Nanobody variants against a DUF1476 domain-containing protein

Target, a DUF1476 domain-containing protein (possibly one domain of it): MTTFDDRERAHEAKFAHDAELNFKAEARRNRLLGEWAAGLLGKTGDDARAYALTVVTSDFDEPGDEDVFRKLAADLEGKADEETIRAKMVELRATAREQIISEI

Starting nanobody (VHH), numbered sequentially along the chain: EVQLVESGGGLVQPGRSLTLSCAASGFTGDIDVTGWYRQAPGKQRELVAAIEDDVTHYADSVKGRFTISRDNAKNSIYLQMNSLRPEDTALYYCAALLQGRARAYWGQGTQVTVSS

This is the structural model for those sequences.
């Protein structure tokens, strides 16, 4: 049994019906993604935070994965493939949702 | 009721400067993450500069020429644009995450035209 998968299914239902929570969690997920990607790019400190900022701002128009994915795929060419990036996006969505819920 | 309102655009000669302003009206909380974007005719909108707390990011094409800043007391965001070039001609938008809101907010845009 994977408690992570069960929590993710519960979180998805909750976030599908609460636009503010979903928006907060997506912004948090994008920040976490940016931090992860910055590490692959060899960035630290302020440089890593500045990079993560570009990932957060790439999703300002609408919640969704494709604009964020395209940015990460371009930036991480030669560092991570599509499968790795999409898997991380799923993993960090769950992490971000858990963090947002714990802060309520 | 919450709106971002840009101002400060105009027609300027190459090498001159402009300051763009963006005020968040109808909102009294903190501006979280904010950025300036631009879109030239026939091109995709691109991020020019972004700021969160004391961390800034600039597109390579504007580094060393543009400076983003924020004044929370005035609920405003600024873009100082120096050494303007014809390639900087675009409609400039501000966008922000506002604390306690469910979406990013966008301004209507202000035109900057750099031409002899």
């Amino acid at each position: 049994m994977t408690t992570f998968d069960d929590r993710e299914r519960a979180h998805e239902a909750k976030f599908a019906h609460d636009a503010e929570l979903n928006f907060k969690a997506e912004a948090r997920r994008n920040r976490l993604l940016g931090e992860w990607a910055a590490g692959l790019l060899g960035k630290t400190g302020d440089d890593a935070r500045a990079y993560a900022l570009t990932v957060v701002t790439s999703d300002f128009d609408e919640p969704g994965d494709e604009d964020v994915f395209r940015k990460l795929a371009a930036d991480l060419e030669g560092k991570a493939d599509e499968e790795t990036i999409r898997a991380k996006m799923v993993e960090l969505r769950a992490t971000a949702r858990e963090q947002i819920i714990s802060e309520i | 009721e919450v709106q971002l309102v840009e101002s400060g655009g105009g027609l300027v000669q190459p090498g001159r400067s402009l300051t763009l302003s963006c005020a968040a009206s109808g909102f009294t909380g903190d501006i979280d993450v904010t950025g300036w974007y631009r879109q030239a005719p026939g091109k995709q909108r691109e991020l020019v500069a972004a700021i969160e707390d004391d961390v800034t990011h600039y597109a390579d094409s504007v580094k060393g020429r543009f400076t983003i800043s924020r004044d929370n007391a005035k609920n405003s965001i600024y873009l100082q644009m120096n050494s303007l070039r014809p390639e900087d001609t675009a409609l400039y938008y501000c966008a922000a995450l506002l604390q306690g809101r469910a979406r990013a907010y966008w301004g209507q845009g202000t035109q900057v035209t750099v031409s002899s």

All structures and all shifts in binding described here came from computation, and none was checked by experiment.

Variant 1. With the starting nanobody as the baseline, A96M replaced a CDR3 alanine that only grazed target Phe60. The calculation did not separate the two designs, and the edit was not kept. Met96 also made only marginal contact with Phe60, so its extra length apparently added little to the interface.

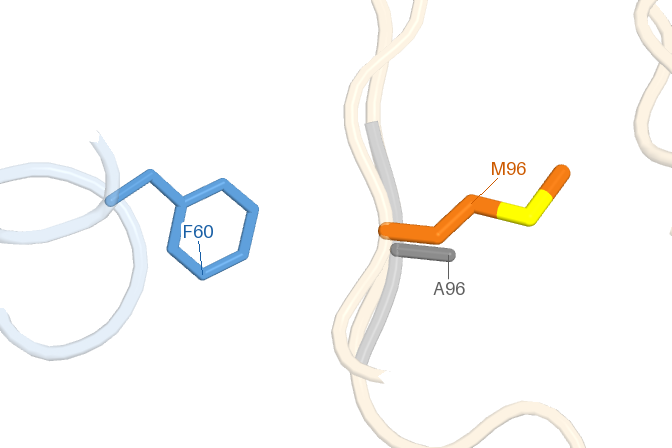
A96M beside target Phe60, with the old side chain in gray, the new one in orange and the target in blue. In every panel, a dashed line is a polar contact in that particular model; only those that persist from model to model count as bonds in the text.

Variant 2. A102F+A104I enlarged CDR3 residues Ala102, which lay against target Ala19 and Glu20, and Ala104, which lay against target Phe60. The variant was level with the baseline in silico and was set aside. Phe102 met target Glu20 and Phe23, while Ile104 reached Phe23 as well as Phe60. More hydrophobic bulk around Phe23 brought no net predicted gain in this combination.

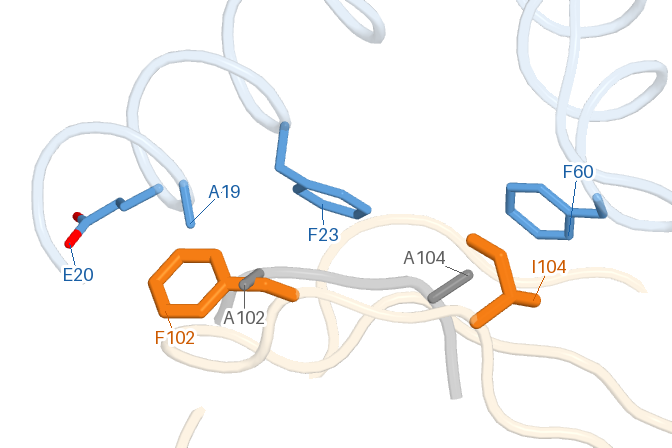
A102F+A104I with target Ala19, Glu20, Phe23 and Phe60.

Variant 3. A96Y put an aromatic ring in place of the CDR3 alanine at the fringe of target Phe60. It was disfavored by the calculation and dropped. The complex could not be modelled with confidence, leaving no contacts to interpret. Since flexible methionine had been tolerated, the rigid ring may have been harder to accommodate.

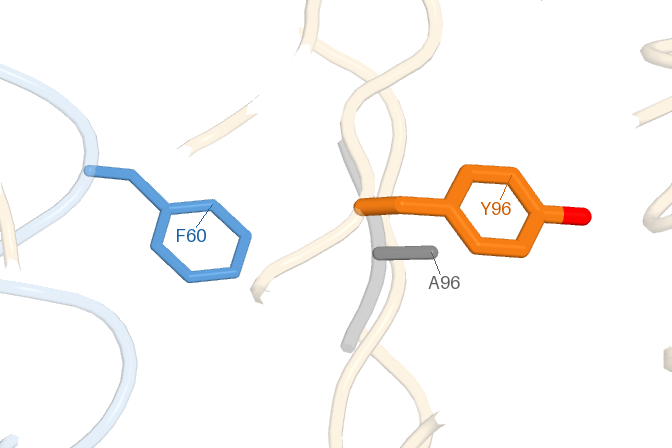
A96Y with target Phe60.

Variant 4. A50F+L97V changed CDR2 Ala50, which rested on target Leu53, and CDR3 Leu97, which touched target Phe23 and Phe60. It underperformed by a wide margin in silico and was discarded. No reliable binding arrangement emerged. Phenylalanine may have crowded the target helix, or branched valine may have disturbed CDR3, but neither edit was tested alone.

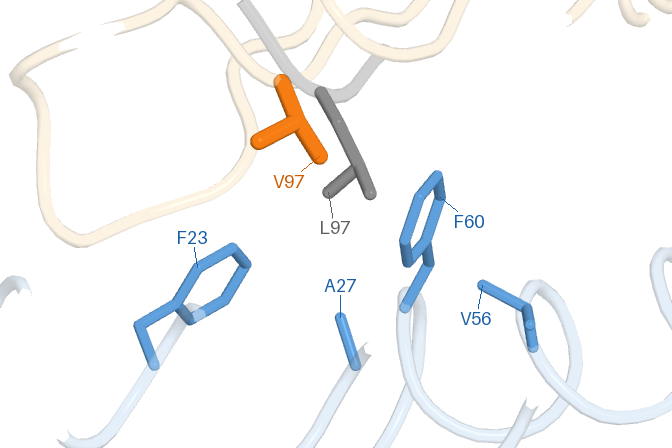
The L97V edit with target Phe23, Ala27, Val56 and Phe60.

Variant 5. E52K reversed the charge of CDR2 Glu52, which formed a salt bridge with target Arg31 and leaned on target Leu53. The calculation showed no clear preference, so glutamate stayed. Lys52 lost the salt bridge and only brushed Leu53. The contacts did not explain why this cost so little.

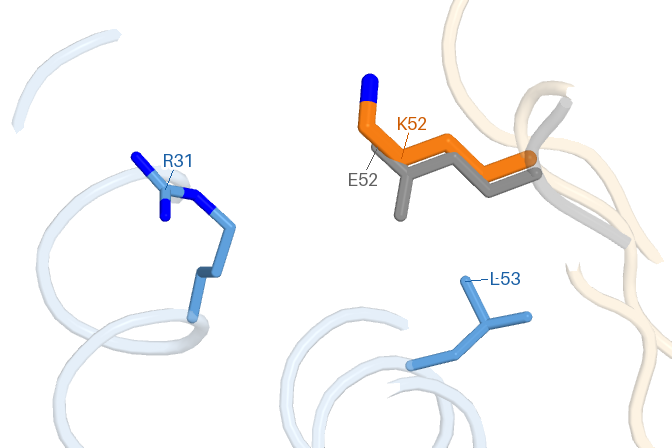
E52K with target Arg31 and Leu53.

Variant 6. A102P introduced proline where CDR3 Ala102 contacted target Ala19 and Glu20. It performed much like the baseline in silico and was not adopted. Pro102 kept the same partners, suggesting that the loop could accept a more constrained backbone without benefiting from it.

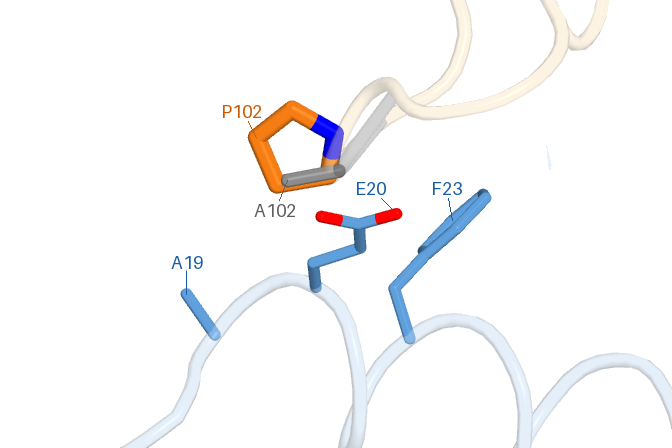
A102P with target Ala19, Glu20 and Phe23.

Variant 7. A104T placed a small polar side chain at CDR3 Ala104, which sat against target Phe60. The computed outcome was essentially unchanged, and alanine was retained. Thr104 still touched the ring, probably because its methyl group could offer a nonpolar surface similar to alanine's.

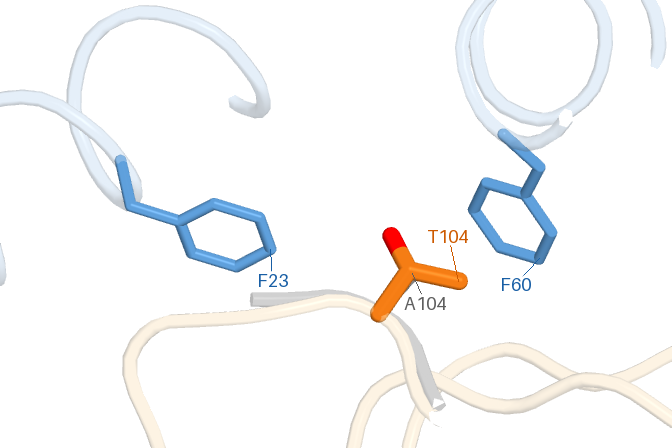
A104T with target Phe23 and Phe60.

Variant 8. E52D shortened the CDR2 glutamate that paired with target Arg31 and contacted target Leu53. The edit was neither favored nor disfavored by the calculation, and the baseline stood. Asp52 preserved both interactions, so the shorter acid appeared to have enough reach.

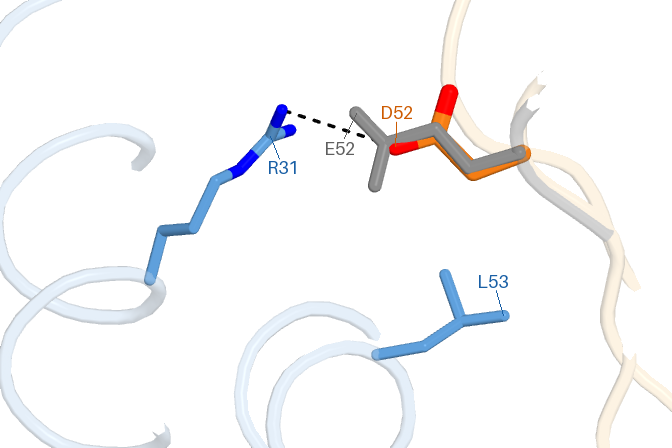
E52D with target Arg31 and Leu53.

Variant 9. D54R reversed the charge of CDR2 Asp54, which in this baseline made only glancing contact with target Arg49. The variant roughly matched the baseline in silico and was not kept. Arg54 found no lasting partner on the target. There was probably little interaction to lose here in this background.

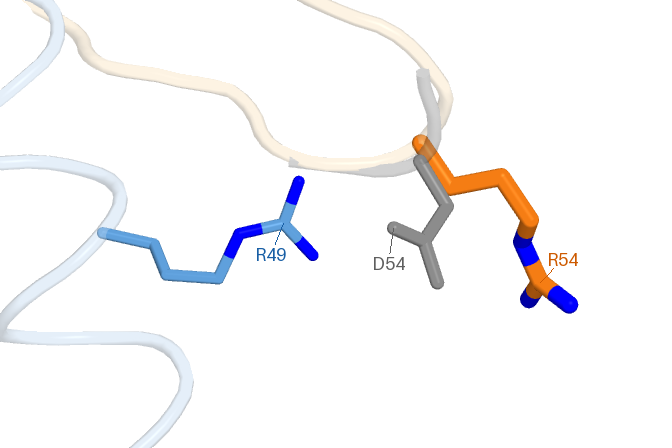
D54R with target Arg49.

Variant 10. A50L lengthened the CDR2 alanine that rested on target Leu53. It outperformed the baseline in silico and took its place. Leu50 extended across target Leu53, Thr54 and Thr57, and likely filled space along the helix that a methyl group had left open. Nearby, binder Val33 gained target Thr57 and lost Phe60, while binder Tyr37 gave up its hydrogen bond to the Thr57 backbone. The broader packing seemed to outweigh those losses.

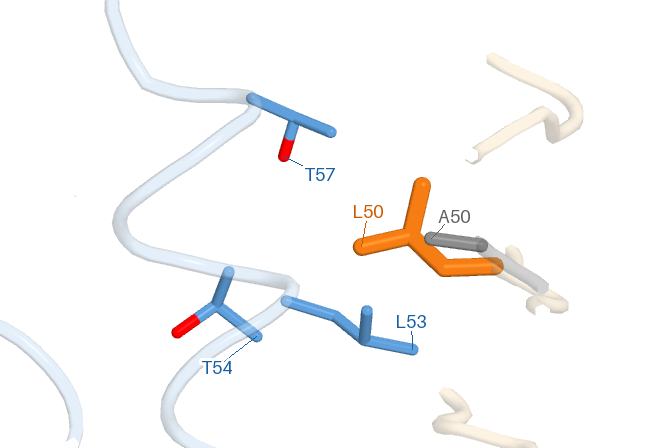
A50L with target Leu53, Thr54 and Thr57.

Variant 11. On the baseline carrying Leu50, I51V+V55L altered CDR2 Ile51, which skimmed target Leu53, and Val55, which lay on target Arg49 and Ala50. The calculation disfavored the pair, and both edits were dropped. Val51 had no persistent target contact, whereas Leu55 kept valine's partners and added Leu53. The contacts alone did not account for the decline. Trimming Ile51 might have weakened the loop's internal support, or Leu55 might have fitted awkwardly.

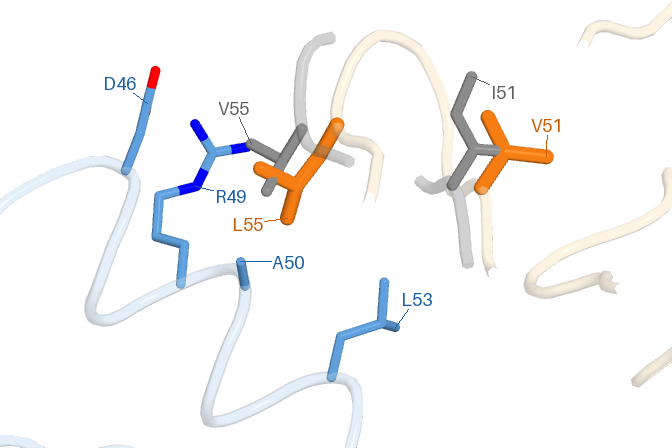
I51V+V55L with target Asp46, Arg49, Ala50 and Leu53.

Variant 12. D54I removed the charge of CDR2 Asp54, which in the current baseline formed a salt bridge with target Arg49. The variant underperformed in silico, and aspartate stayed. Ile54 did not engage the target consistently, making the lost charge pair a likely cause. The neutral result for D54R fitted this reading, because that edit was made on a baseline without the bridge.

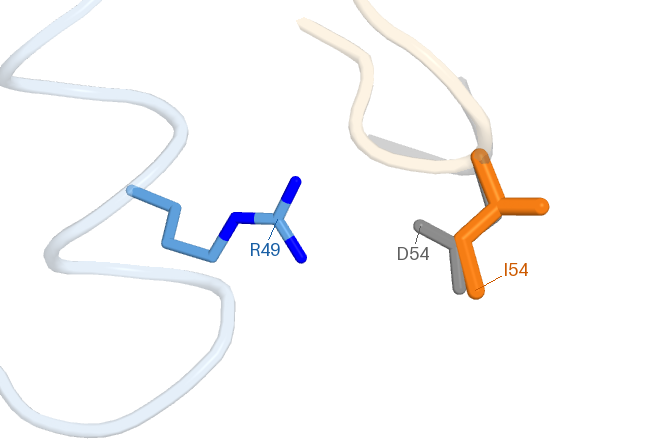
D54I with target Arg49.

Variant 13. G100K added a long, positive side chain at CDR3 Gly100, which was just within reach of target Glu20. It was disfavored by the calculation and not carried forward. Lys100 remained at the margin of Glu20 and formed no salt bridge. The loop may have lost useful backbone freedom with the glycine and received nothing in return.

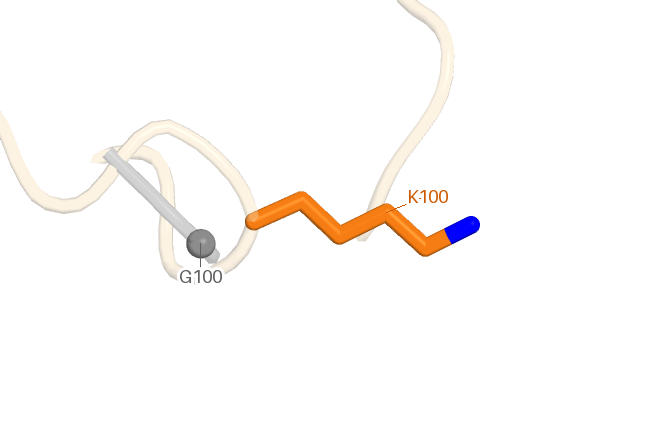
G100K, with no target residue near enough to be drawn.

Variant 14. E52Q substituted a neutral amide for the CDR2 acid that paired with target Arg31 and touched target Leu53. This variant underperformed the baseline in silico and was set aside. Gln52 stayed against Leu53 but lost the salt bridge. Because E52K had lost it without penalty in the starting design, the charge was not a general requirement. It may have mattered more once Leu50 was present, although the contacts did not establish this.

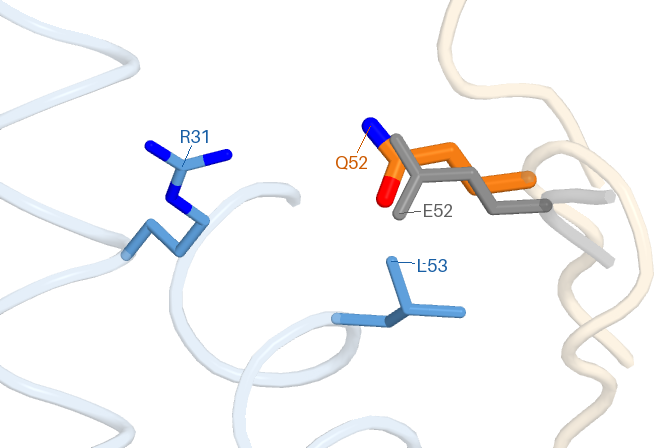
E52Q with target Arg31 and Leu53.

Variant 15. L97A cut back the CDR3 leucine that contacted target Phe23 and Phe60. The calculation favored it, and it became the baseline. Ala97 still touched both rings. Binder Val33 regained Phe60 and binder Trp106 formed a hydrogen bond to its backbone, while binder Tyr37 and Ala95 lost their packing against it. The smaller side chain probably let Phe60 settle differently, bringing its backbone within reach of the tryptophan.

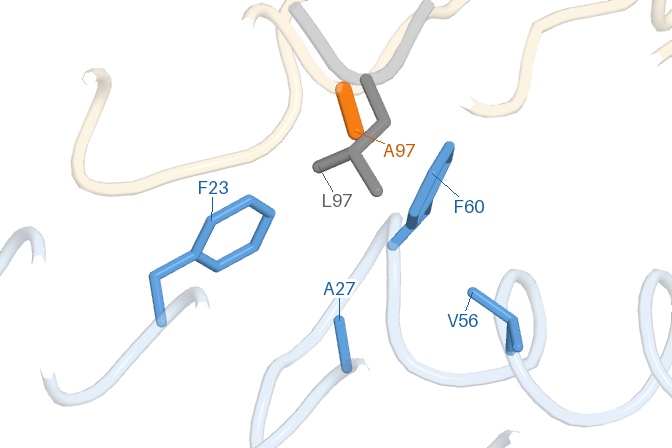
L97A with target Phe23, Ala27, Val56 and Phe60.

Variant 16. With Leu50 and Ala97 now in the baseline, L50I exchanged the CDR2 leucine spanning target Leu53, Thr54 and Thr57 for its isomer. It underperformed in silico, so leucine was retained. Ile50 touched the same residues, which left the difference unexplained by contacts. Isoleucine branches closer to the backbone and may have matched the helix surface less well despite similar size and hydrophobicity.

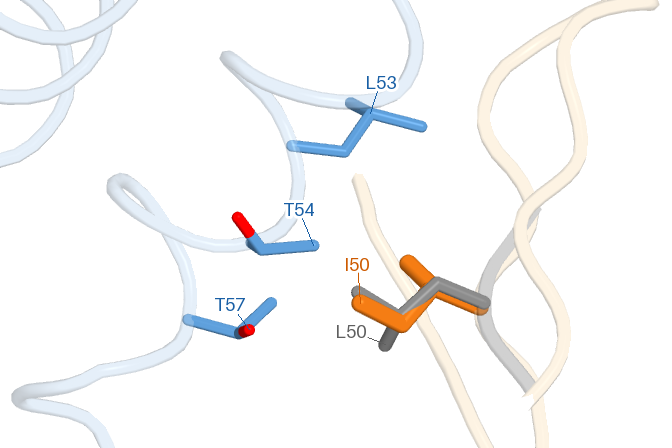
L50I with target Leu53, Thr54 and Thr57.

Variant 17. D54Q+V55W replaced CDR2 Asp54, the salt-bridge partner of target Arg49, and Val55, which sat against target Arg49 and Ala50. The pair was strongly disfavored by the calculation and discarded. The nanobody could not be placed reliably on the target. Loss of the charge pair and crowding by the large indole were both plausible causes, and their contributions could not be separated.

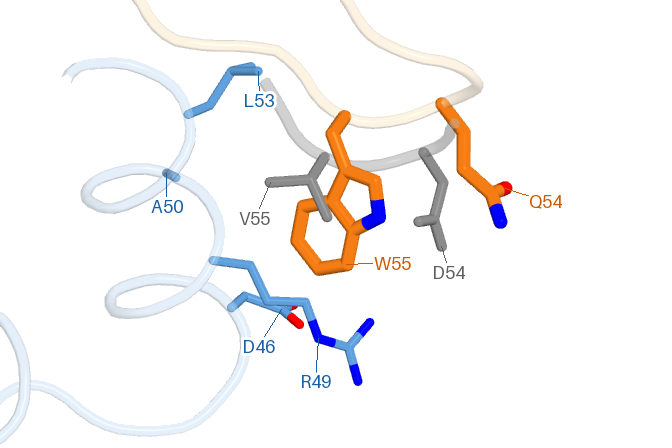
D54Q+V55W with target Asp46, Arg49, Ala50 and Leu53.

Variant 18. V33Y+D53G changed CDR1 Val33, which contacted target Thr57 and Phe60, and CDR2 Asp53, which had no stable target partner. The variant outperformed the baseline in silico, and both edits were kept. Tyr33 covered target Leu53, Val56, Thr57 and Phe60, and binder Tyr37 and Ala95 returned to Phe60. Gly53 likewise made no sustained contact. A broad ring joining the target helix to the Phe60 loop was a plausible source of the gain, but glycine could also have helped by relaxing CDR2 or making room, and neither edit was isolated.

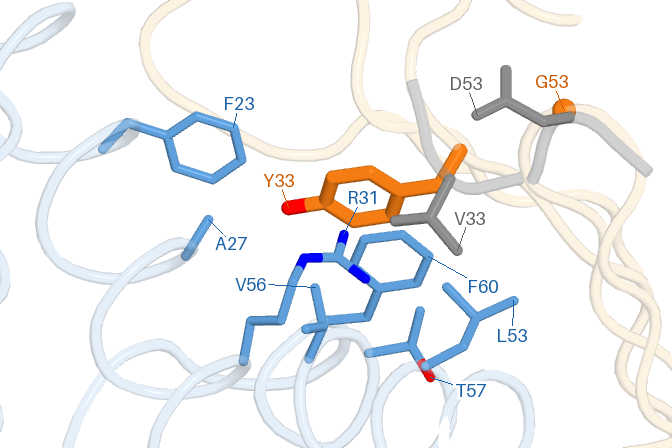
V33Y+D53G with target Phe23, Ala27, Arg31, Leu53, Val56, Thr57 and Phe60.

The best design of the series carried V33Y+A50L+D53G+L97A. It far outperformed the starting nanobody in silico, and its interface was predicted with confidence.

Final sequence: EVQLVESGGGLVQPGRSLTLSCAASGFTGDIDYTGWYRQAPGKQRELVALIEGDVTHYADSVKGRFTISRDNAKNSIYLQMNSLRPEDTALYYCAAALQGRARAYWGQGTQVTVSS

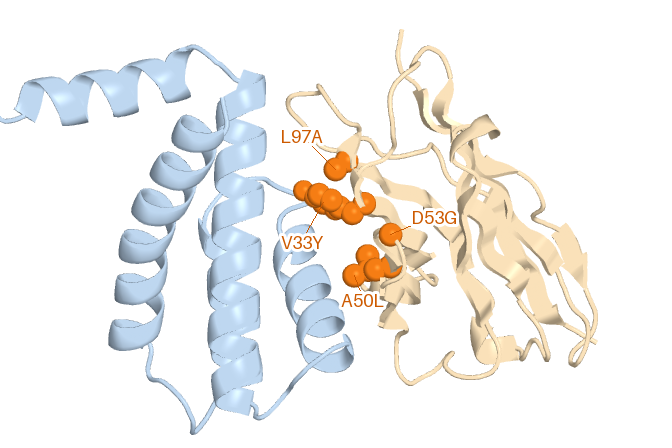
The whole final complex, with the target in pale blue, the binder in pale orange and the side chains that differ from the start as orange spheres.

Overall, the predictions favored a binder that surrounded target Phe60 and covered the adjoining helix from Leu53 to Thr57. Along the helix, they preferred leucine at binder position 50 over alanine or isoleucine, and tyrosine at 33 together with glycine at 53. Around Phe60, the preferred binder combined aromatic Tyr33, Tyr37 and Trp106 with small Ala95, Ala97 and Ala104. Alanine was favored over leucine at 97, while the larger residues tried at 102 and 104 offered no advantage.

Charge pairs bordered this patch in the final model, binder Arg45 with target Asp61 and binder Glu52 with target Arg31, although Arg45 was never varied. Once Leu50 was present, the calculation favored keeping the acids at binder positions 52 and 54, even though Asp54 was not among the final design's main contacts. The binder changes it argued against were tyrosine at 96, lysine at 100, A50F+L97V, and both paired edits that enlarged Val55.